The starting design was an 89-residue helical minibinder, modelled against a Sir2-family NAD-dependent deacetylase from Ligilactobacillus equi. All structures and binding effects described here were computed, and none should be taken as an experimental result.

Target sequence: MVMYVTLDKKHVSHFHMVQHDRSVMYSLGDATLVHCIRPDGHYYQVRLGLDKSKDEVHGFYIEAGTFVAFESLGDSNAGFAQISFNFMAIGDNSLMMPNKNQLLQALPAPKNVIERLAIEG

Starting design: MQLLPPNFLLDLLKNKGSKSYKKPMKKVLKMLREFLTEFGVSKKIQDKTIKKAKKEMKKQGKKYKGKNEGIIKALPALNEKAFEALIKN

Co-folded model of the target and the binder:
């Protein structure tokens, strides 16, 4: 099952975690910056897009237990970014959304990233 | 099953200046309900989600004078509502 998510500069996908693996792919529009915090606490970024000169990939795999946020890079005339991901399990209650205070206390990602992409406590 | 697939978005972009707002709005709301149903979301959560999505689409419809562009501008917020509904179920 596939969900297409539309983002713009005003609408981000806040940090959240699911208990299953996800395939995430570029669909249309602007490139998307994906922020990941692995279960072991390691932070990394992936650019989803079509421009290999900017190290953009068409898709990648996210390990279960990773905290993930998505934001549009706003790098085209489209005015939106669209991505897709697979949903495997519904109602398994494995989702977690950490707030700014929780993430700032542990500081597993840059402070400005947490302040921009975490939900309010 | 797909929610708000790229062909739907491309059709809206081709006709973004058109004032045929009600038809695309009804189609989006139908797609959203069908998606939530297939994922096993309760009727109660579906109804709340559709109500919130409709409210956002009406807000953008006023801002964009009934043009299809208002539908496009509402899609990011609708995706957030759909995701929240999947989480809360």
């Amino acid at each position: 099952m596939v969900m297409y998510v539309t983002l713009d500069k005003k609408h981000v996908s806040h940090f959240h975690m699911v208990q299953h693996d996800r395939s995430v792919m570029y669909s249309l529009g602007d490139a998307t910056l994906v922020h990941c915090i692995r279960p072991d606490g390691h932070y990394y970024q992936v650019r989803l897009g079509l421009d290999k000169s900017k190290d953009e990939v068409h898709g990648f795999y996210i390990e279960a237990g990773t905290f993930v946020a998505f934001e549009s890079l706003g790098d085209s005339n489209a005015g939106f970014a669209q991505i897709s991901f697979n949903f495997m399990a519904i109602g398994d209650n494995s989702l977690m959304m950490p707030n700014k205070n929780q993430l700032l206390q542990a500081l597993p990602a840059p402070k400005n990233v947490i302040e921009r992409l975490a939900i309010e406590g | 099953m797909q929610l708000l697939p790229p062909n739907f978005l491309l059709d809206l972009l081709k006709n973004k200046g058109s004032k045929s707002y009600k038809k695309p709005m009804k189609k989006v709301l139908k797609m959203l309900r069908e998606f939530l149903t297939e994922f096993g979301v309760s009727k109660k959560i579906q109804d709340k989600t559709i109500k919130k999505a409709k409210k956002e689409m009406k807000k953008q419809g006023k801002k964009y004078k009934g043009k299809n562009e208002g539908i496009i501008k509402a899609l990011p917020a609708l995706n957030e509502k759909a995701f929240e509904a999947l989480i809360k179920n």

The binder sat across a group of target strands and their neighboring loops. Its N-terminal loop and helix 1 lay against target Tyr4, Leu28, Phe80 and Gln82. Helix 2 covered target Met1, Met3 and Phe87, while helix 4 ran along target Val5 to Asp8 and His11. Each mutation was made in the binder, starting from the baseline, the best design up to that point.

Trial 1 made Pro6Phe in helix 1, where the proline rested on target Tyr4 and Leu28. The variant was a poorer predicted binder and could not be placed reliably on the target. Proline is compact and suits the start of a helix, so the larger ring may have crowded the site or unsettled the backbone.

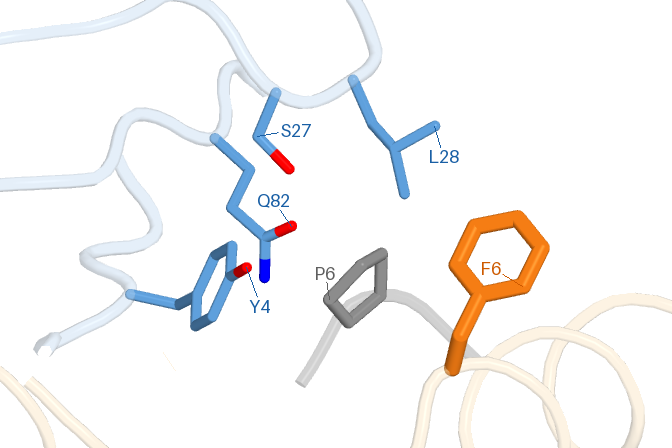
Pro6Phe overlaid on the baseline pose near target Tyr4, Ser27, Leu28 and Gln82, with the old side chain gray, the new one orange and target residues blue. Only one of the repeated predictions is pictured each time, with dashes for its possible hydrogen bonds; the text counts only contacts that most of the models share.

Trial 2 tested Pro6Tyr at the same contact with target Tyr4 and Leu28. This too was expected to hurt, and no dependable pose emerged. A hydroxyl on the ring apparently did nothing to make up for the bulk or the loss of proline.

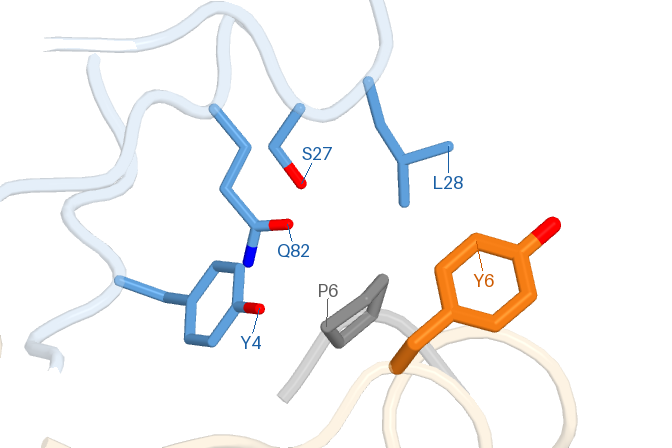
Pro6Tyr overlaid on the baseline pose, beside target Tyr4, Leu28 and Gln82.

Trial 3 introduced Pro76Val in helix 4, replacing a ring that nestled against target Thr6, Leu7, Asp8 and His11. The result was a poorer predicted binder with an uncertain placement. Valine is close to proline in size, which suggests that the ring's shape or backbone restraint mattered.

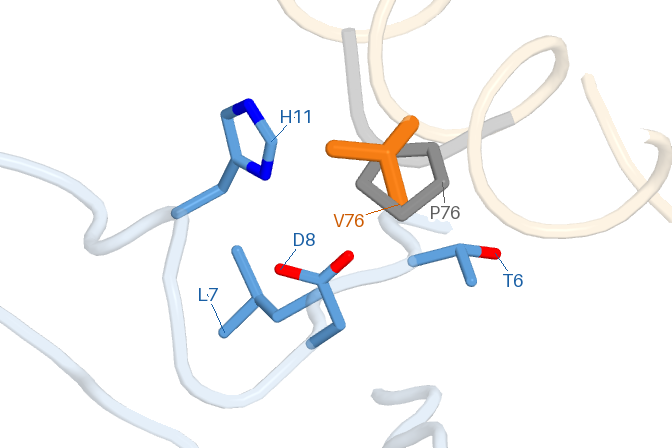
Pro76Val with target Thr6, Leu7, Asp8 and His11.

Trial 4 combined Pro6Gln + Asn79Pro. The proline had touched target Tyr4 and Leu28, and the asparagine target Val5. The pair was expected to hurt binding, and the model found no convincing arrangement. Losing Pro6 could have been enough, but a new proline within helix 4 could also have distorted it.

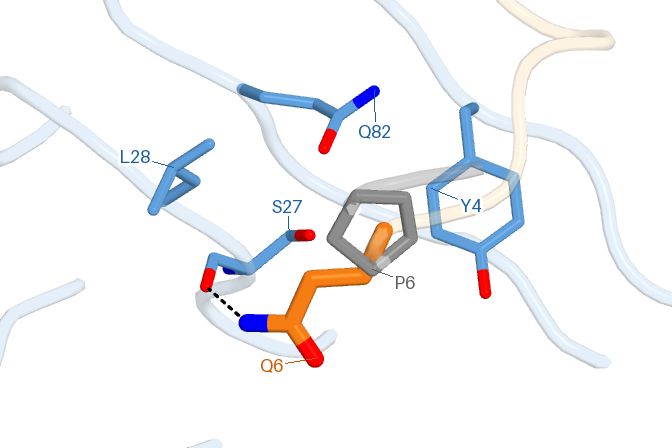
Pro6Gln, one of the paired mutations, near target Tyr4, Leu28 and Gln82.

Trial 5 made Glu80Gln + Glu84Arg in helix 4. Glu80 lay against target His11, while Glu84 had no persistent partner. This design was a better predicted binder and became the baseline. Gln80 kept the His11 contact and added a hydrogen bond to the backbone of target Val12, and binder Leu9 reached target Gln82. Arg84 had no stable contact in this model. An amide can donate a hydrogen bond where a carboxylate cannot, which may explain the gain, although the shift toward positive charge could also have contributed.

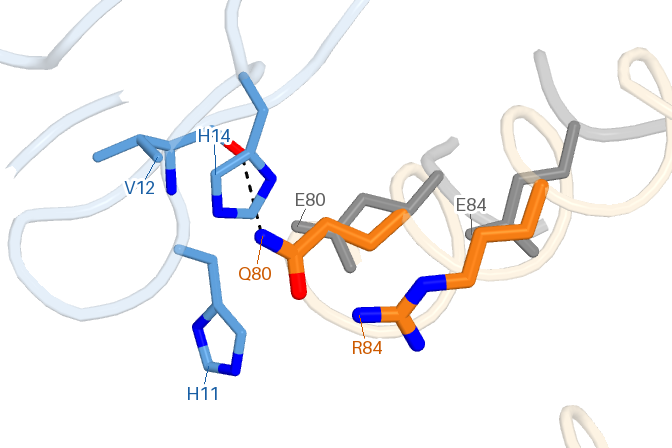
Glu80Gln + Glu84Arg, shown with target His11, Val12 and His14.

Trial 6 paired Phe83Met + Ile87Met further along helix 4. In the baseline, Phe83 touched target Met3, His16 and Leu95, and Ile87 touched target Leu95 and Met97. The combination was expected to help and was carried forward. Met83 kept the phenylalanine's partners, while Met87 retained only Met97. At the N-terminus, binder Met1 and Leu3 formed backbone hydrogen bonds with target Val2 and Tyr4, respectively. Binder Leu9 lost target Leu28 and Gln82, and binder Ala77 lost target His11. The flexible methionines may have let the binder settle into this strand-like pairing, though neither could be credited alone.

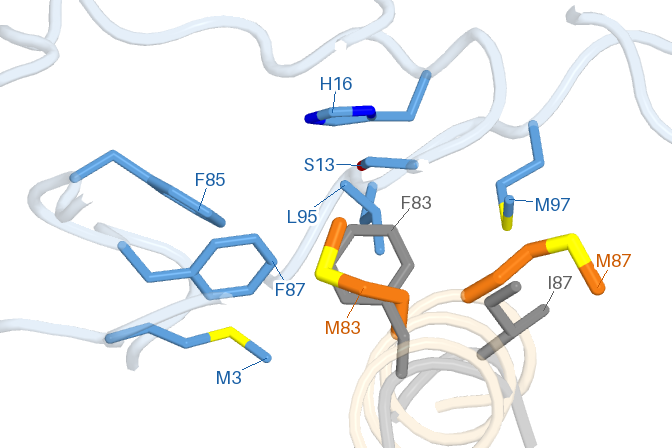
Phe83Met + Ile87Met among target Met3, His16, Phe85, Leu95 and Met97.

Trial 7 tested Leu86Ile at a helix 4 position in contact with target Leu95. It gave a poorer predicted binder. Ile86 still touched Leu95, binder Met87 now did too, and binder Leu9 regained target Leu28. However, the backbone bonds from binder Met1 and Leu3 disappeared, as did the contact between binder Pro5 and target Tyr4. Branching close to the backbone may have shifted the fit enough to disturb that distant pairing.

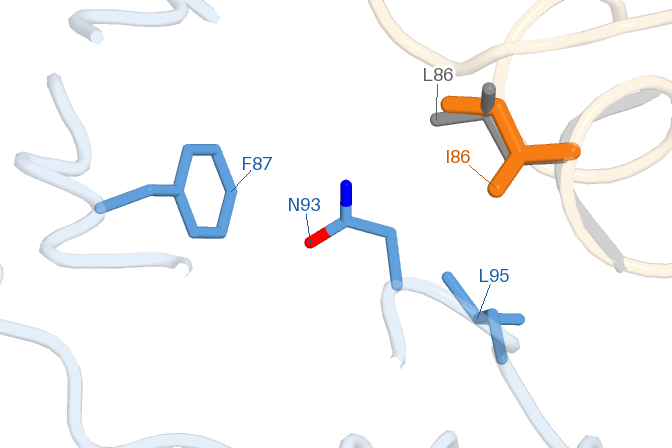
Leu86Ile beside target Phe87, Asn93 and Leu95.

Trial 8 made Phe39Leu in helix 2, where the aromatic ring leaned on target Met1 and Phe87. The variant was a much better predicted binder and took over as the baseline. Leu39 held those contacts and reached target Asn93, while nearby binder Phe35 gained target Phe87. The smaller side chain probably let helix 2 seat more closely while keeping the patch hydrophobic.

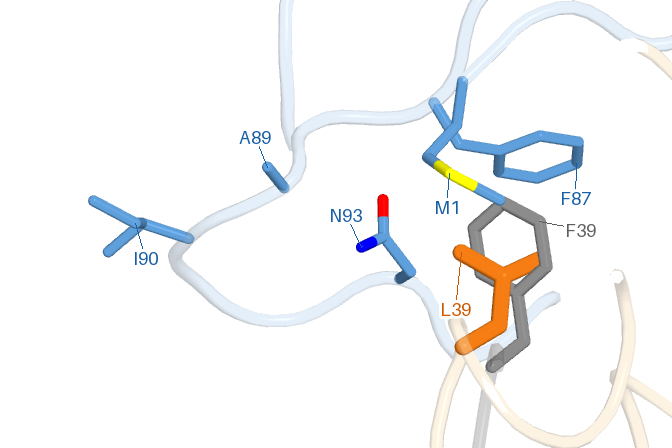
Phe39Leu with target Met1, Phe87, Ala89 and Asn93.

Trial 9 tried Pro76Leu, with the proline now lying against target Thr6, Asp8 and His11. The mutation was expected to hurt badly, and it left the binder without a reliable pose. As with valine, a hydrophobic side chain seemed no substitute for the proline ring against this largely polar stretch.

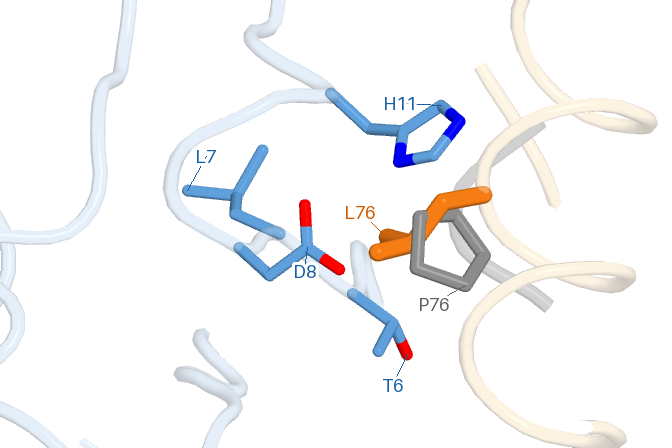
Pro76Leu near target Thr6, Leu7, Asp8 and His11.

Trial 10 introduced Asn79Tyr + Arg84Trp. In the current baseline, Asn79 hydrogen-bonded to the backbone of target Tyr4 and Thr6 and touched Val5, while Arg84 lay against target Met97 and Ile119. A far poorer predicted binder resulted. Tyr79 spread over target Met3, Val5, Leu7 and Ser13 and hydrogen-bonded to Ser13, but the bonds to the strand backbone were gone. Trp84 kept only Ile119, and binder Met83 lost target Met3 and Phe85. The added aromatic surface probably could not repay the lost backbone bonds and disrupted packing, though either mutation might have been responsible.

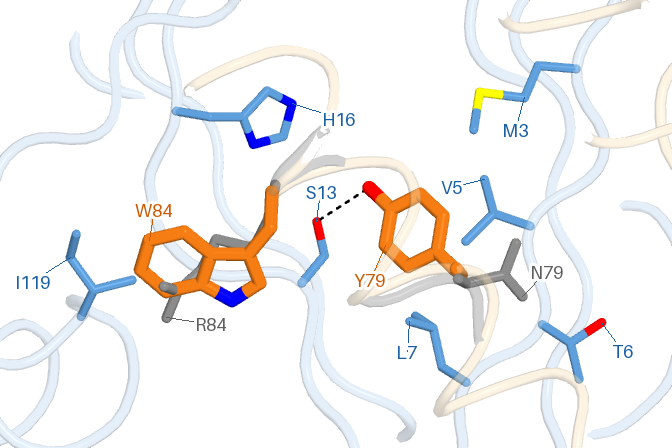
Asn79Tyr + Arg84Trp with target Met3, Val5, Thr6, Leu7, Ser13 and Ile119.

Trial 11 made Phe35Trp in helix 2, where the phenylalanine covered target Met1, Val2, Met3 and Phe87. This was expected to hurt considerably. Trp35 retained only Met3. Binder Met1 and Leu3 lost their backbone bonds to target Val2, and Leu3 also left target Met3. Contacts appeared elsewhere, with target Thr6, Leu28 and Phe80, but did not compensate. The indole was probably too large for the space beside the paired backbones.

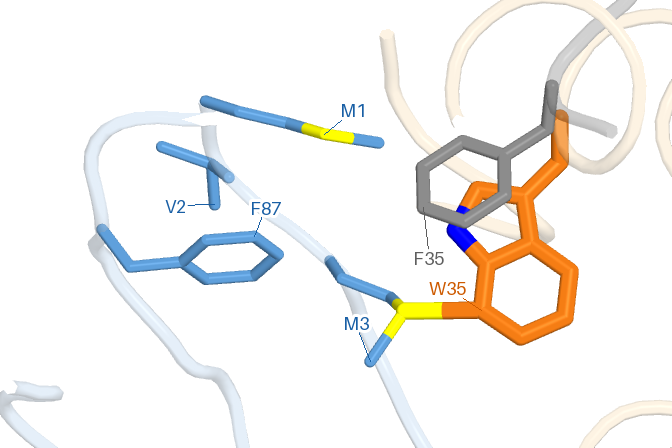
Phe35Trp next to target Met1, Val2, Met3 and Phe87.

Trial 12 combined Pro6Tyr + Pro76Ile, replacing the proline on target Tyr4 and Leu28 and the one on target Thr6, Asp8 and His11. The design was a much poorer predicted binder, with no trustworthy placement. This agreed with the single substitutions at both positions, though it did not reveal isoleucine's own effect.

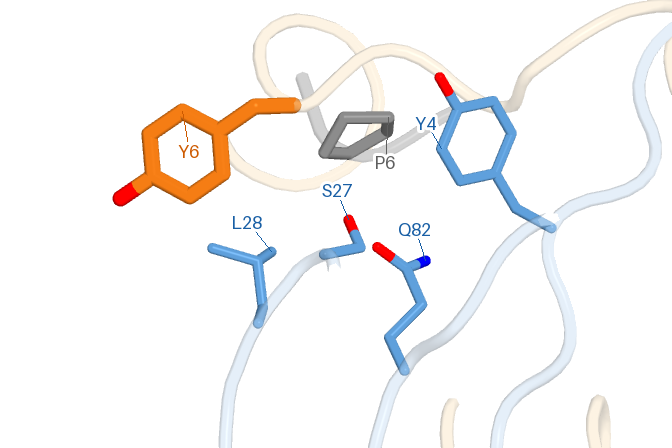
Pro6Tyr, one mutation of the pair, overlaid on the baseline pose near target Tyr4, Leu28 and Gln82.

Trial 13 tested Leu39Met + Arg84Glu. The leucine touched target Met1, Phe87 and Asn93, and the arginine target Met97 and Ile119. Together they were expected to hurt. Met39 kept the same partners, whereas Glu84 made no lasting contact. That pointed tentatively to the loss of arginine's reach or charge, although methionine may also have fitted less well.

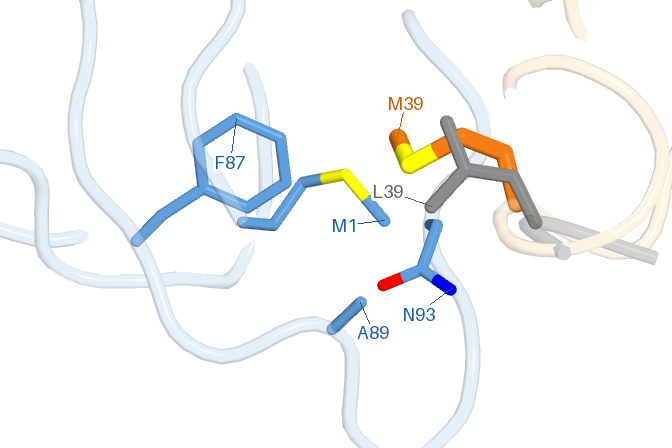
Leu39Met from this pair, with target Met1, Phe87, Ala89 and Asn93.

Trial 14 made Leu4Gly + Leu39Met. Leu4 hydrogen-bonded through its backbone to target Gln82, and Leu39 sat against target Met1, Phe87 and Asn93. The outcome was a markedly poorer predicted binder. Gly4 preserved the Gln82 bond, but Met39 now touched target Phe87 and Ala89. Binder Met1 moved from target Met1 to Met3 and lost its backbone bond to Val2, while binder Gln2 left target Tyr4. Glycine's flexibility may have loosened the N-terminal loop, but its effect was not separated from the methionine's.

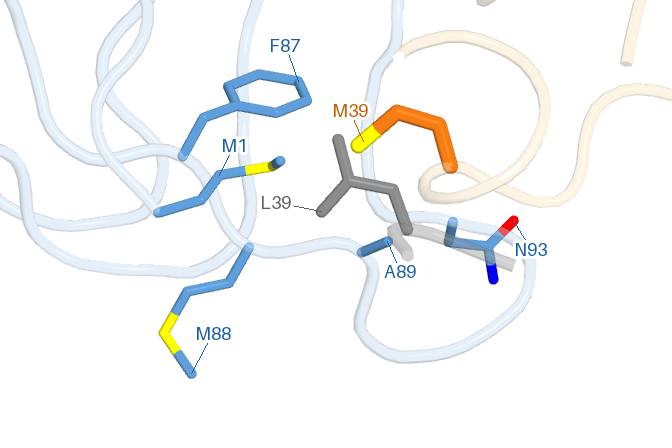
Leu39Met, made alongside Leu4Gly, near target Met1, Phe87, Ala89 and Asn93.

Trial 15 paired Glu38Ile + Met83Arg. Glu38 touched target Met1, and Met83 sat among target Met3, His16, Phe85 and Leu95. These mutations were expected to hurt severely, and the complex could not be modelled with confidence. Placing a charge in a mostly hydrophobic pocket was a plausible cause, though Ile38 may have shared the blame.

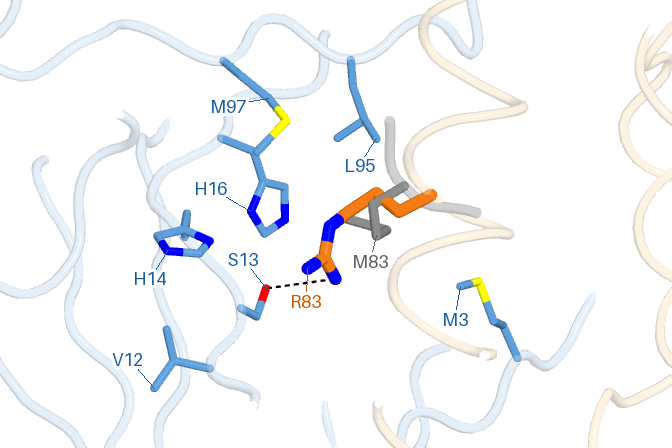
Met83Arg from this pair, with target Met3, His14, His16, Leu95 and Met97.

Trial 16 introduced Glu38Asp + Arg84Lys, changing the residue on target Met1 and the one on target Met97 and Ile119. Although both charges were conserved, the variant was a far poorer predicted binder. Neither new side chain held a consistent contact. Binder Phe35 also lost target Phe87, and binder Leu39 lost target Asn93. Aspartate is shorter than glutamate and lysine lacks arginine's broad, flat tip, so reach and shape probably mattered at one or both sites.

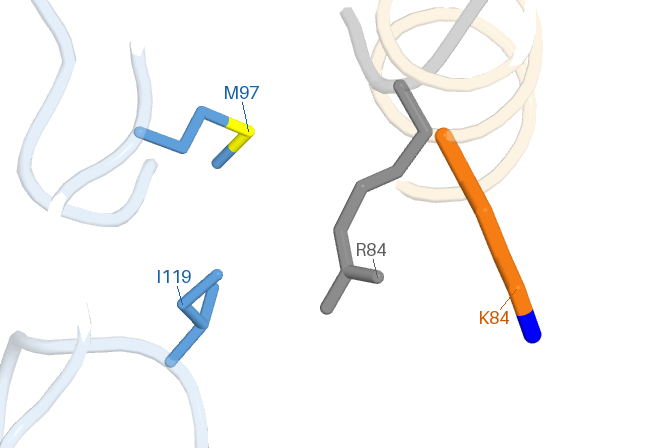
Arg84Lys, one mutation of the pair, beside target Met97 and Ile119.

The best design overall came from trial 8 and carried Phe39Leu + Glu80Gln + Phe83Met + Glu84Arg + Ile87Met. It was a much better predicted binder than the start, with a confidently modelled interface.

Final design: MQLLPPNFLLDLLKNKGSKSYKKPMKKVLKMLREFLTELGVSKKIQDKTIKKAKKEMKKQGKKYKGKNEGIIKALPALNQKAMRALMKN

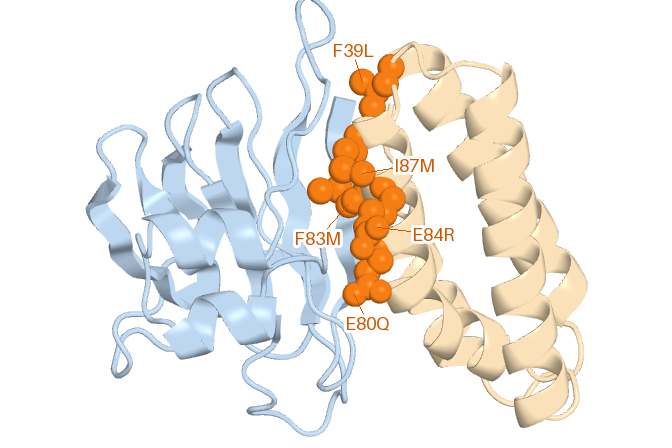
The final complex, with the target pale blue, the binder pale orange and side chains that differ from the start shown as orange spheres.

For this target, the predictions favored a binder that paired with exposed backbone and packed closely around it. The binder's Met1 and Leu3 bonded to the backbone of target Val2 and Tyr4, while the amides of binder Asn79 and Gln80 engaged the backbone at target Tyr4, Thr6 and Val12. Prolines were preferred at binder position 6, over target Tyr4 and Leu28, and at position 76, over target Thr6, Asp8 and His11.

The hydrophobic surface around target Met1, Met3, Phe87, Leu95 and Met97 was best served by moderate bulk: phenylalanine at binder position 35, leucine at 39 and 86, and methionines, tested only together, at 83 and 87. Paired mutations gave less certain support for the long side chains of binder Glu38 and Arg84. The predictions argued against replacing either proline, enlarging Phe35 or using isoleucine at 86. More tentatively, they disfavored glycine in the N-terminal loop, a charge at 83, and trading Asn79's backbone bonds for aromatic contact.